# Mutating a nanobody against a DUF1840 domain-containing protein

The target is a DUF1840 domain-containing protein from Pseudomonadota: MLYKFKSKAAADLIMLEPQGRQILEIIGKTPGSNGIVTAAQIPGAISALEAAVAASEAQPPAQEGKEAEDEDDQGNRAESVKLRQRAAPFIDMLRKSAAEQADVVWGV

The starting nanobody, numbered sequentially along its chain: EVQLVESGGGLVQPGRSLTLSCAASGFISSNDVVGWYRQAPGKQRELVAAIAFGDTDYADSVKGRFTISRDNAKNSIYLQMNSLRPEDTALYYCAAYDNGISLEYWGQGTQVTVSS

Predicted complex (target, then binder):
Amino acid sequence: MLYKFKSKAAADLIMLEPQGRQILEIIGKTPGSNGIVTAAQIPGAISALEAAVAASEAQPPAQEGKEAEDEDDQGNRAESVKLRQRAAPFIDMLRKSAAEQADVVWGV
Amino acid sequence: EVQLVESGGGLVQPGRSLTLSCAASGFISSNDVVGWYRQAPGKQRELVAAIAFGDTDYADSVKGRFTISRDNAKNSIYLQMNSLRPEDTALYYCAAYDNGISLEYWGQGTQVTVSS
């Protein structure tokens, strides 16, 4: 299954379901077959994603208490690089959408 | 521009294996989503397996039996299909979605028929 994110302000963004689920959970959305990030919610969503990327890159394996159980191992070593790669296109979509006061939707 | 050419389809007996290949004639970035779709007669095209950034995902109906992989050196994507069943009979398409320019590329398809 794929997530397809849409905004009138940006090109569609497709990602694998596990990748999209991780992104949605970080921004406080329930992963599901459809949903919305409203323009008003975008600044908070960007902040959450940037904080999560920064935390994953700053946290060495020795400080992984909580991440240990999230399947996780995402907080370990090379996997923190994966979060930046996954999040960057979505953050770009959010920034473009905020500039035009557009929502980001999926499942439509 | 990317062109995708599938190969490896054929007629096989239930329980056997096939490997489908998809040769790409253009750069496919690690950010691109590449996948295999199938369409059986009278049914809608469905995603079977996909790969991006080394992560994979599968349709429930093929999980544990099919494996998608990518060989960057050969610019090729593969679908290993094990324990084939008659319901796997379909036209199989390789597809790639370039997120950078929001374009989809599709191959012409290769037929897989699983029958006694």

Every structure here is computed, and every binding outcome is inferred from those models rather than measured.

## Design 1: N99W

N99W replaces a CDR3 asparagine that rests against target Leu13 and hydrogen-bonds to the backbone of target Ile14. The variant's predicted affinity comes out behind that of the starting design.

It has no reliable docked position, so there are no new contacts to read. A bulky indole plausibly cannot approach the target strand as the small amide does. Asn99 stays.

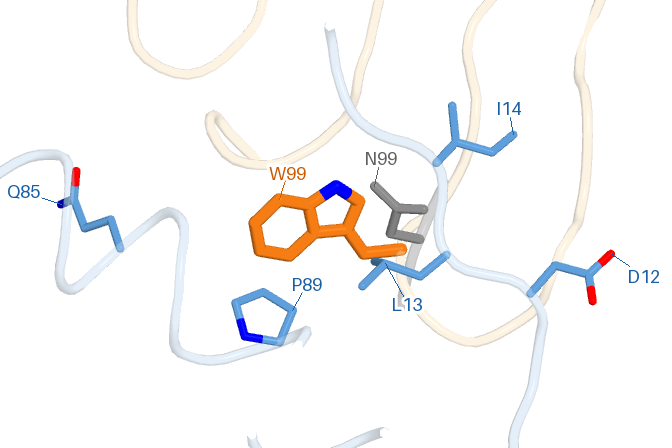
N99W, with the old side chain in gray, the new one in orange, and target residues including Leu13 and Ile14 in blue. These views use one predicted model apiece and draw its polar contacts as dashes; only those that persist from model to model count as bonds in the text.

## Design 2: D57R

D57R reverses the charge of CDR2's Asp57, which lies against target Pro18 and close to the similarly charged target Glu17. This binder is predicted to engage the target less tightly than the starting design, and is dropped.

Arginine might seem a natural partner for that glutamate, but the model settles on no convincing complex. Its length may outweigh any electrostatic benefit.

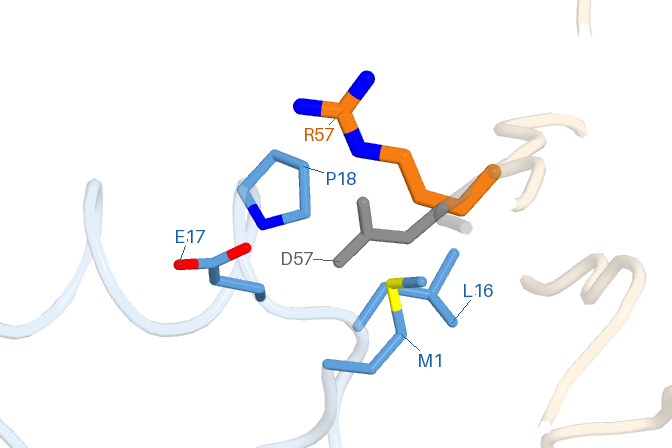
D57R beside target Met1, Leu16, Glu17 and Pro18.

## Design 3: Y97N

Y97N shortens a CDR3 residue that hydrogen-bonds to the backbone of target Asp12 and leans on target Ile14. The mutation probably impairs binding, as modelled.

The binder's placement becomes uncertain. Asparagine can still form hydrogen bonds, but it likely lacks the ring's reach and packing surface. The starting design stands.

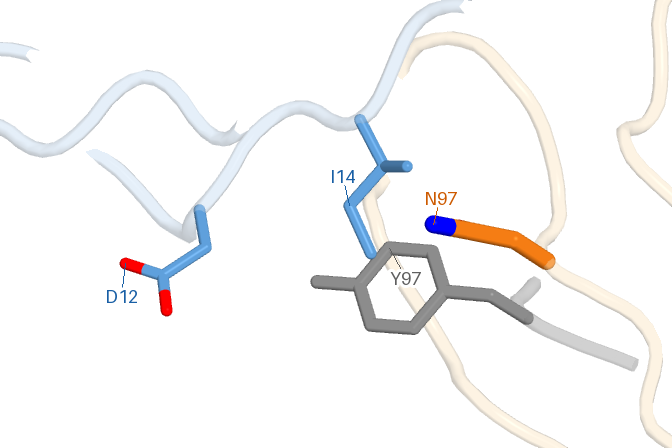
Y97N with target Asp12 and Ile14.

## Design 4: I51A, Y97K and S102T

I51A trims a CDR2 residue that grazes target Leu16. Y97K and S102T change two CDR3 residues bonded to the backbone of target Asp12, the tyrosine also contacting target Ile14. Set against the starting design, the computed affinity falls behind.

No dependable pose emerges, and none of the three is kept. Losing the ring at 97 is a reasonable suspect given Y97N, but the effects cannot be separated.

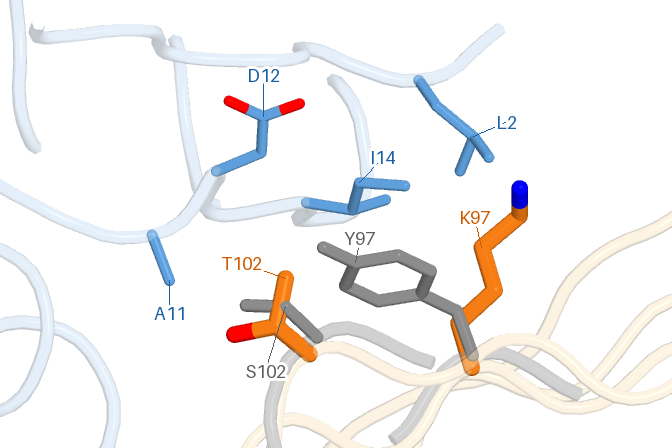
Y97K and S102T laid onto the earlier design's pose, near target Leu2, Ala11, Asp12 and Ile14.

## Design 5: D57Q

D57Q puts a neutral amide in place of the CDR2 aspartate beside target Glu17 and Pro18. The binder bearing it is expected to hold the target more tightly than the starting design does, and becomes the best design so far.

Gln57 hydrogen-bonds to the backbones of target Met1 and Glu17 and packs against the latter. Nearby, binder Asp55 gains packing with target Gln19, while binder Ala52 loses its backbone bond to that residue. Relief of repulsion and the new bonds likely both help.

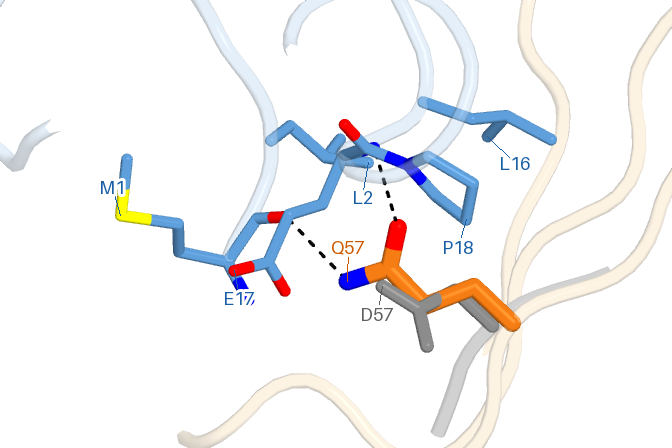
D57Q among target Met1, Leu2, Leu16, Glu17 and Pro18.

## Design 6: A52Q

A52Q lengthens a CDR2 alanine that sits against target Leu16. The prediction is that it improves binding over the best design so far, and it is carried forward with D57Q.

Gln52 retains that packing and hydrogen-bonds to the backbones of target Ile14 and Leu16. An amide can both donate and accept, which suits exposed main chain. This apparently outweighs the loss of the hydrogen bond between binder Asp55 and target Gln19.

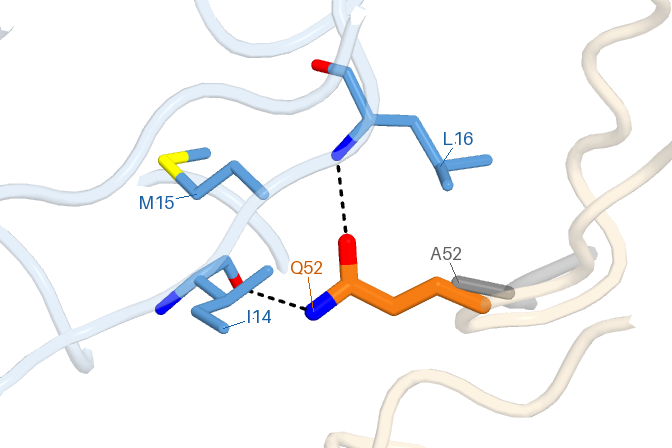
A52Q alongside target Ile14, Met15 and Leu16.

## Design 7: N31S and Q57E

N31S shortens a CDR1 residue that brushes target Pro89. Q57E charges the glutamine that bonds to the backbones of target Met1 and Glu17 and lies against Glu17 and Pro18. Predicted affinity comes out behind the best design so far, and the pair is discarded.

Binder Ser31 makes no lasting contact. Glu57 preserves the glutamine's contacts but brings negative charge back beside target Glu17. Repulsion is the likely cost, although the serine may contribute.

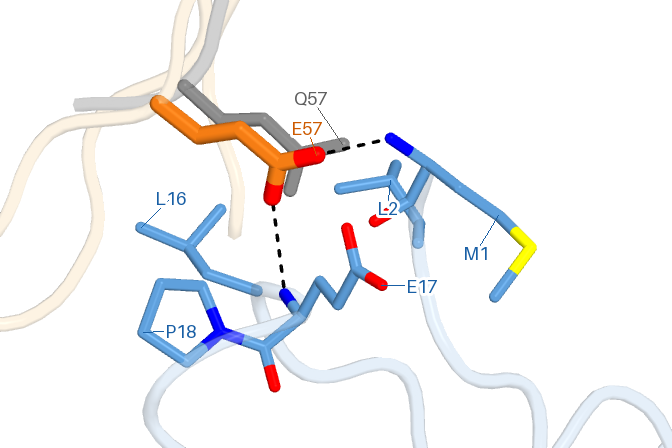
Q57E with target Met1, Glu17, Pro18 and their neighbors.

## Design 8: Q52A, Q57D and N99G

Q52A and Q57D restore the original CDR2, and N99G removes a CDR3 side chain. All three outgoing amides bond to target backbone, between them reaching Met1, Ile14, Leu16 and Glu17. This binder is modelled as engaging far less tightly than the best design so far, which is retained.

No trustworthy complex is obtained. Stripping out several backbone anchors together probably explains this, though the share due to N99G is unknown.

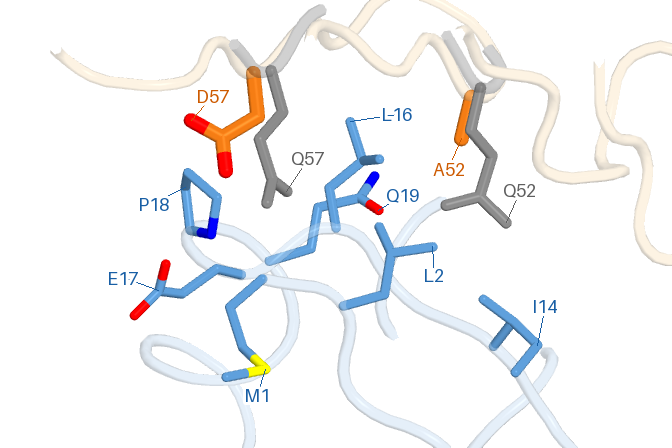
Q57D and Q52A near target Met1, Ile14, Leu16 and Glu17.

## Design 9: G100R

G100R adds a long, charged side chain at a CDR3 position with no consistent target contact. It probably makes no real difference to predicted binding, so the best design so far keeps its glycine.

Arg100 only skims target Ala11, which may be why it is tolerated. Binder Asn31 and Phe53 gain packing with target Pro89, and binder Ser102 with target Asp12, without evident benefit.

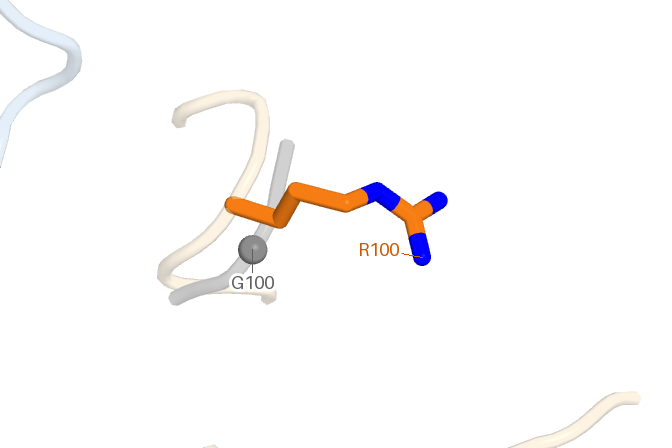
G100R, with no target residue close enough to be drawn.

## Design 10: Y97H, G100R and S102G

Y97H, G100R and S102G all fall in CDR3. The binder's Tyr97 and Ser102 bond to the backbone of target Asp12, the tyrosine also meets target Ile14, and the glycine has no regular partner. The computed affinity comes out ahead of the best design so far, and all three are adopted.

Binder His97 keeps both of the tyrosine's interactions. Arg100 and Gly102 lightly touch target Ala11, the glycine also grazing target Asp12, and binder Asn31 settles against target Pro89. A smaller ring or a more pliable loop may seat CDR3 better. Since G100R alone is neutral, the other two are likelier contributors, but neither is isolated.

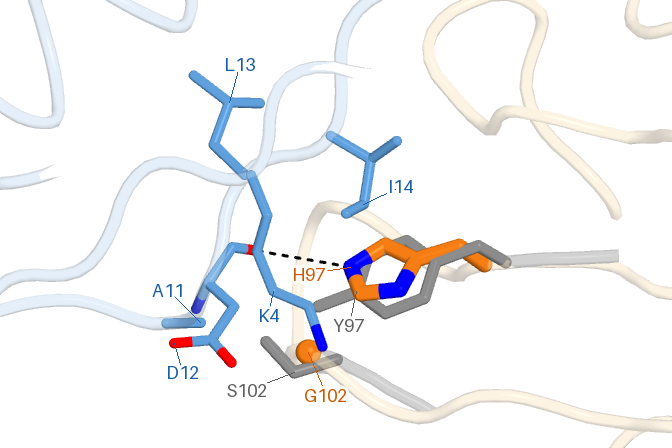
Y97H and S102G by target Lys4 and the stretch from Ala11 to Ile14.

## Design 11: Q57V

Q57V puts a small hydrophobe in place of the CDR2 amide bonded to the backbones of target Met1 and Glu17. The binder is predicted to engage about as tightly as the best design so far, and Gln57 remains.

Valine gives up those bonds but nestles against target Met1, Leu16 and Pro18, while the binder's framework Leu47 gains contact with that methionine. Nonpolar packing seems to repay the loss.

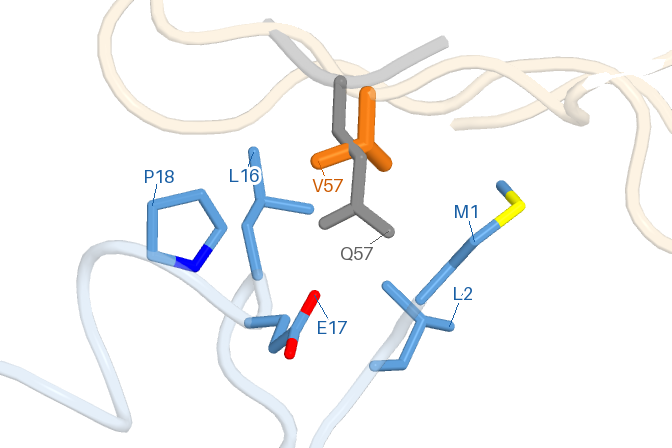
Q57V with target residues including Met1, Leu16 and Pro18.

## Design 12: N31S, Q57Y and L103T

N31S alters the CDR1 residue now resting on target Pro89, Q57Y replaces the amide bridging target Met1 and Glu17, and L103T changes a CDR3 residue without a stable contact. Together they probably weaken modelled binding relative to the best design so far, and are set aside.

Binder Tyr57 contacts target Met1 and Leu16 and keeps the backbone bond to Met1, but loses that to Glu17. Binder Ser31 hardly reaches the proline, and Thr103 remains unengaged. The tyrosine may be too large here, though it cannot be blamed alone.

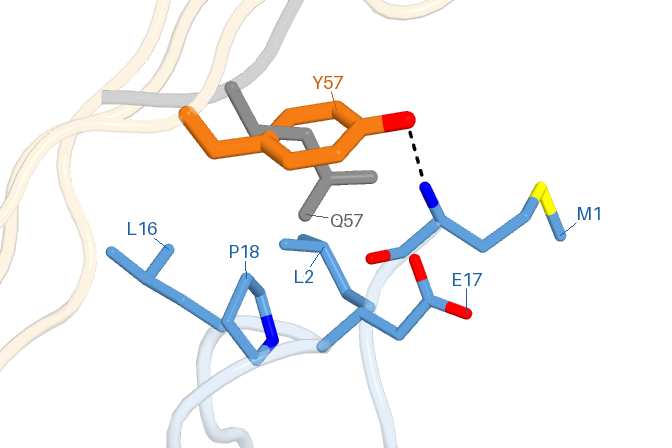
Q57Y near target Met1, Leu16 and Glu17.

## Design 13: Q57L

Q57L exchanges the same CDR2 glutamine, with its bonds to target Met1 and Glu17, for leucine. Its predicted affinity trails the best design so far, so glutamine stays.

Leu57 lies against target Met1, Leu2 and Leu16, and binder Asp55 loses its packing with target Gln19. Since valine breaks even without hydrogen bonds, shape probably matters: the longer leucine may nudge CDR2 out of place.

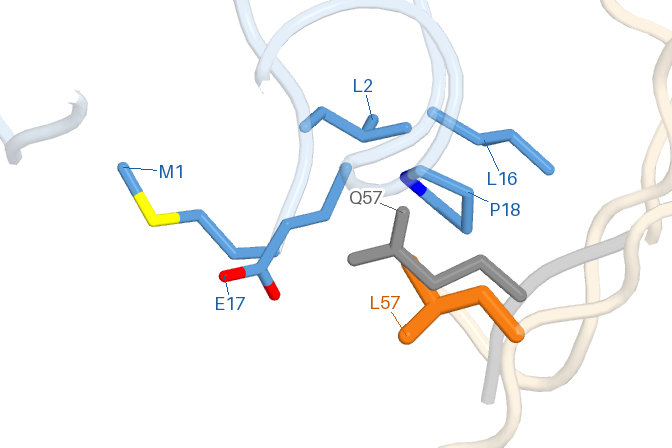
Q57L beside target Met1, Leu2 and Leu16.

## Design 14: N31S and E104D

N31S shortens the CDR1 asparagine lying on target Pro89, and E104D shortens a CDR3 glutamate in glancing contact with target Lys4. This binder is computed to engage more tightly than the best design so far, and both mutations are carried forward.

Binder Ser31 and Asp104 only graze those same partners, so the contacts do not explain the gain. N31S also appears in two designs predicted to be weaker, and neither mutation is tested alone.

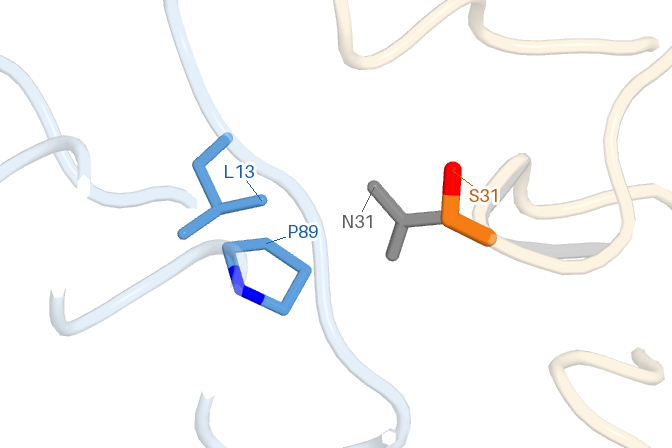
N31S with target Leu13 and Pro89.

## Design 15: G102F

G102F places a phenyl ring on the CDR3 glycine that skirts target Ala11 and Asp12. It is predicted to impair binding severely compared with the best design so far, and is rejected.

Phe102 packs against both residues, and binder Val33 and Asn99 gain packing with target Leu2 and Ile14, respectively. However, binder His97 loses its bond to target Asp12, and binder Phe53 its packing with target Arg86. The added bulk may shift the whole binder at a cost the new contacts cannot cover.

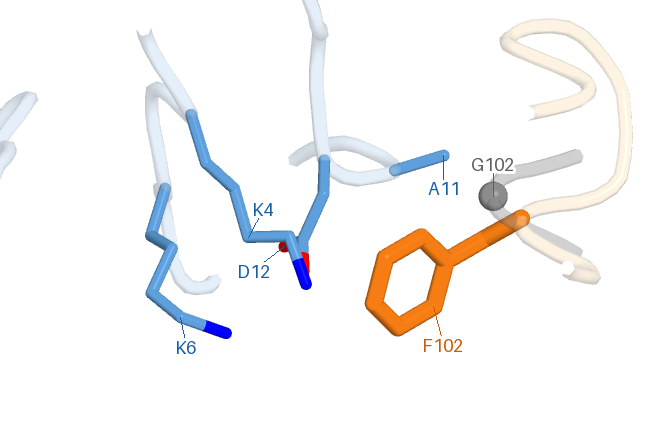
G102F among target Lys4, Lys6, Ala11 and Asp12.

## Design 16: D55K, H97E and N99I

D55K reverses a CDR2 charge that pairs with target Arg86 beside Gln19. H97E and N99I replace CDR3 residues that bond to the backbones of target Asp12 and Ile14 and pack along that strand. The expected affinity comes out far behind the best design so far, and nothing is kept.

Binder Glu97 and Ile99 retain packing but lose both bonds. Binder Lys55 faces the like charge of target Arg86 and forms a salt bridge with target Asp70. New bonds from binder Thr56 and Tyr58 to target Asp72 and Asp73 apparently cannot offset the combined damage.

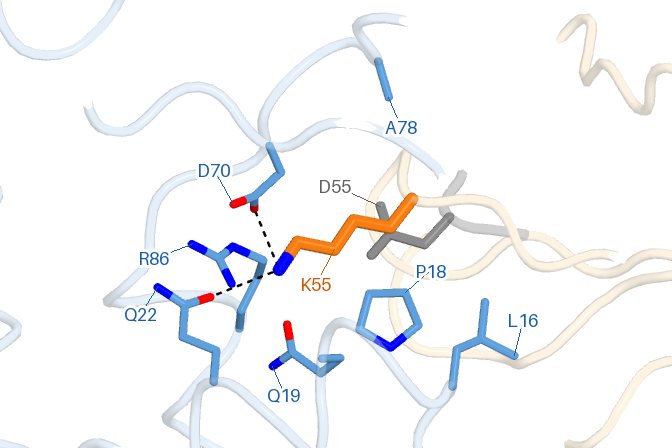
D55K with target residues including Gln19, Asp70 and Arg86.

## Design 17: D104Y

D104Y swaps the CDR3 aspartate that just reaches target Lys4 for an aromatic residue. It probably leaves computed binding level with the best design so far, and is not adopted.

Tyr104 brushes target Leu2 and Ile14, and binder Gln57 gains packing with target Leu16. Binder His97 again loses its bond to target Asp12, suggesting that this loss alone does not account for the G102F result.

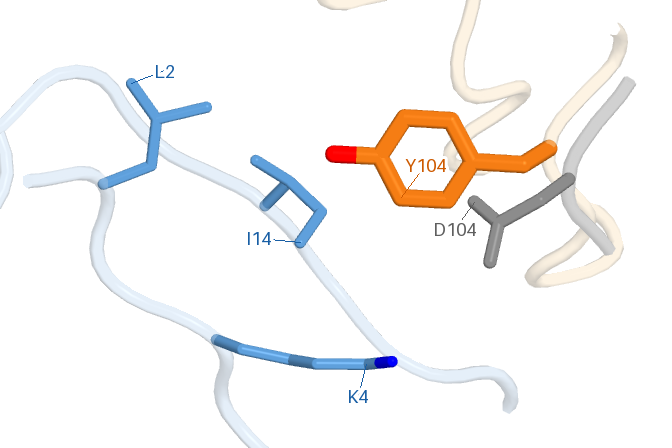
D104Y near target Leu2, Lys4 and Ile14.

## Design 18: I101L

I101L moves the branch point of a CDR3 side chain in marginal contact with target Ala11. The binder is predicted to hold the target about as tightly as the best design so far, and Ile101 stays.

Leucine makes the same faint contact, so the target likely has little means of distinguishing the isomers.

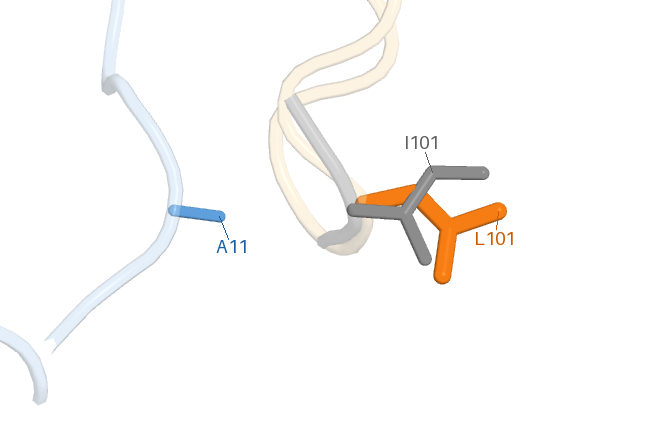
I101L beside target Ala11.

## The final design and what the target favors

Design 14 is the best overall, combining N31S, A52Q, D57Q, Y97H, G100R, S102G and E104D. It is predicted to bind far better than the start, with a confidently modelled interface.

Its sequence: EVQLVESGGGLVQPGRSLTLSCAASGFISSSDVVGWYRQAPGKQRELVAAIQFGDTQYADSVKGRFTISRDNAKNSIYLQMNSLRPEDTALYYCAAHDNRIGLDYWGQGTQVTVSS

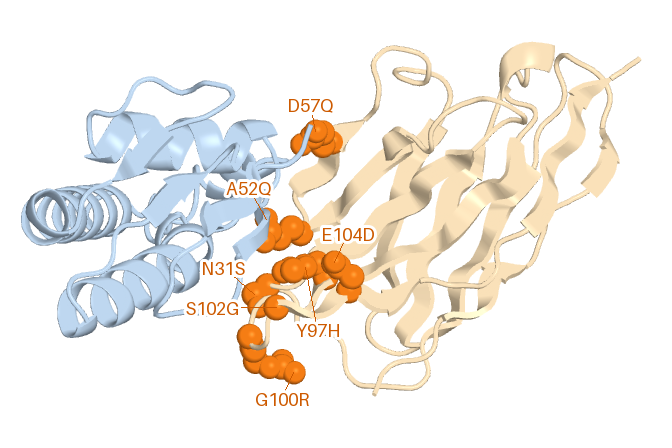
The final complex, with the target in pale blue, the binder in pale orange, and side chains that differ from the start as orange spheres.

The predictions favor a binder that hydrogen-bonds to the target's exposed backbone. Amides do much of this work: binder Gln52 reaches target Ile14 and Leu16, binder Gln57 reaches target Met1 and Glu17, and binder Asn99 reaches target Ile14. Binder position 97 suits a polar ring, histidine or tyrosine, that can cover target Ile14 while bonding to the Asp12 backbone.

Around these, binder Val33 and Leu47 provide nonpolar packing against target Ile14 and Leu2, and binder Phe53 lies against target Val81, Gln85, Arg86 and Pro89, although these three are never varied. Binder Asp55 supplies an acidic partner for target Arg86, lost in a design that fares badly.

At binder position 57, the models prefer glutamine or compact valine and disfavor either charge, leucine and possibly tyrosine. They also argue against large aromatics at binder positions 99 and 102, and against removing the ring at 97. The binder's peripheral positions 100, 101 and 104 tolerate the single mutations tried. Extra contacts alone are a poor guide to predicted affinity, especially when they come at the expense of existing ones.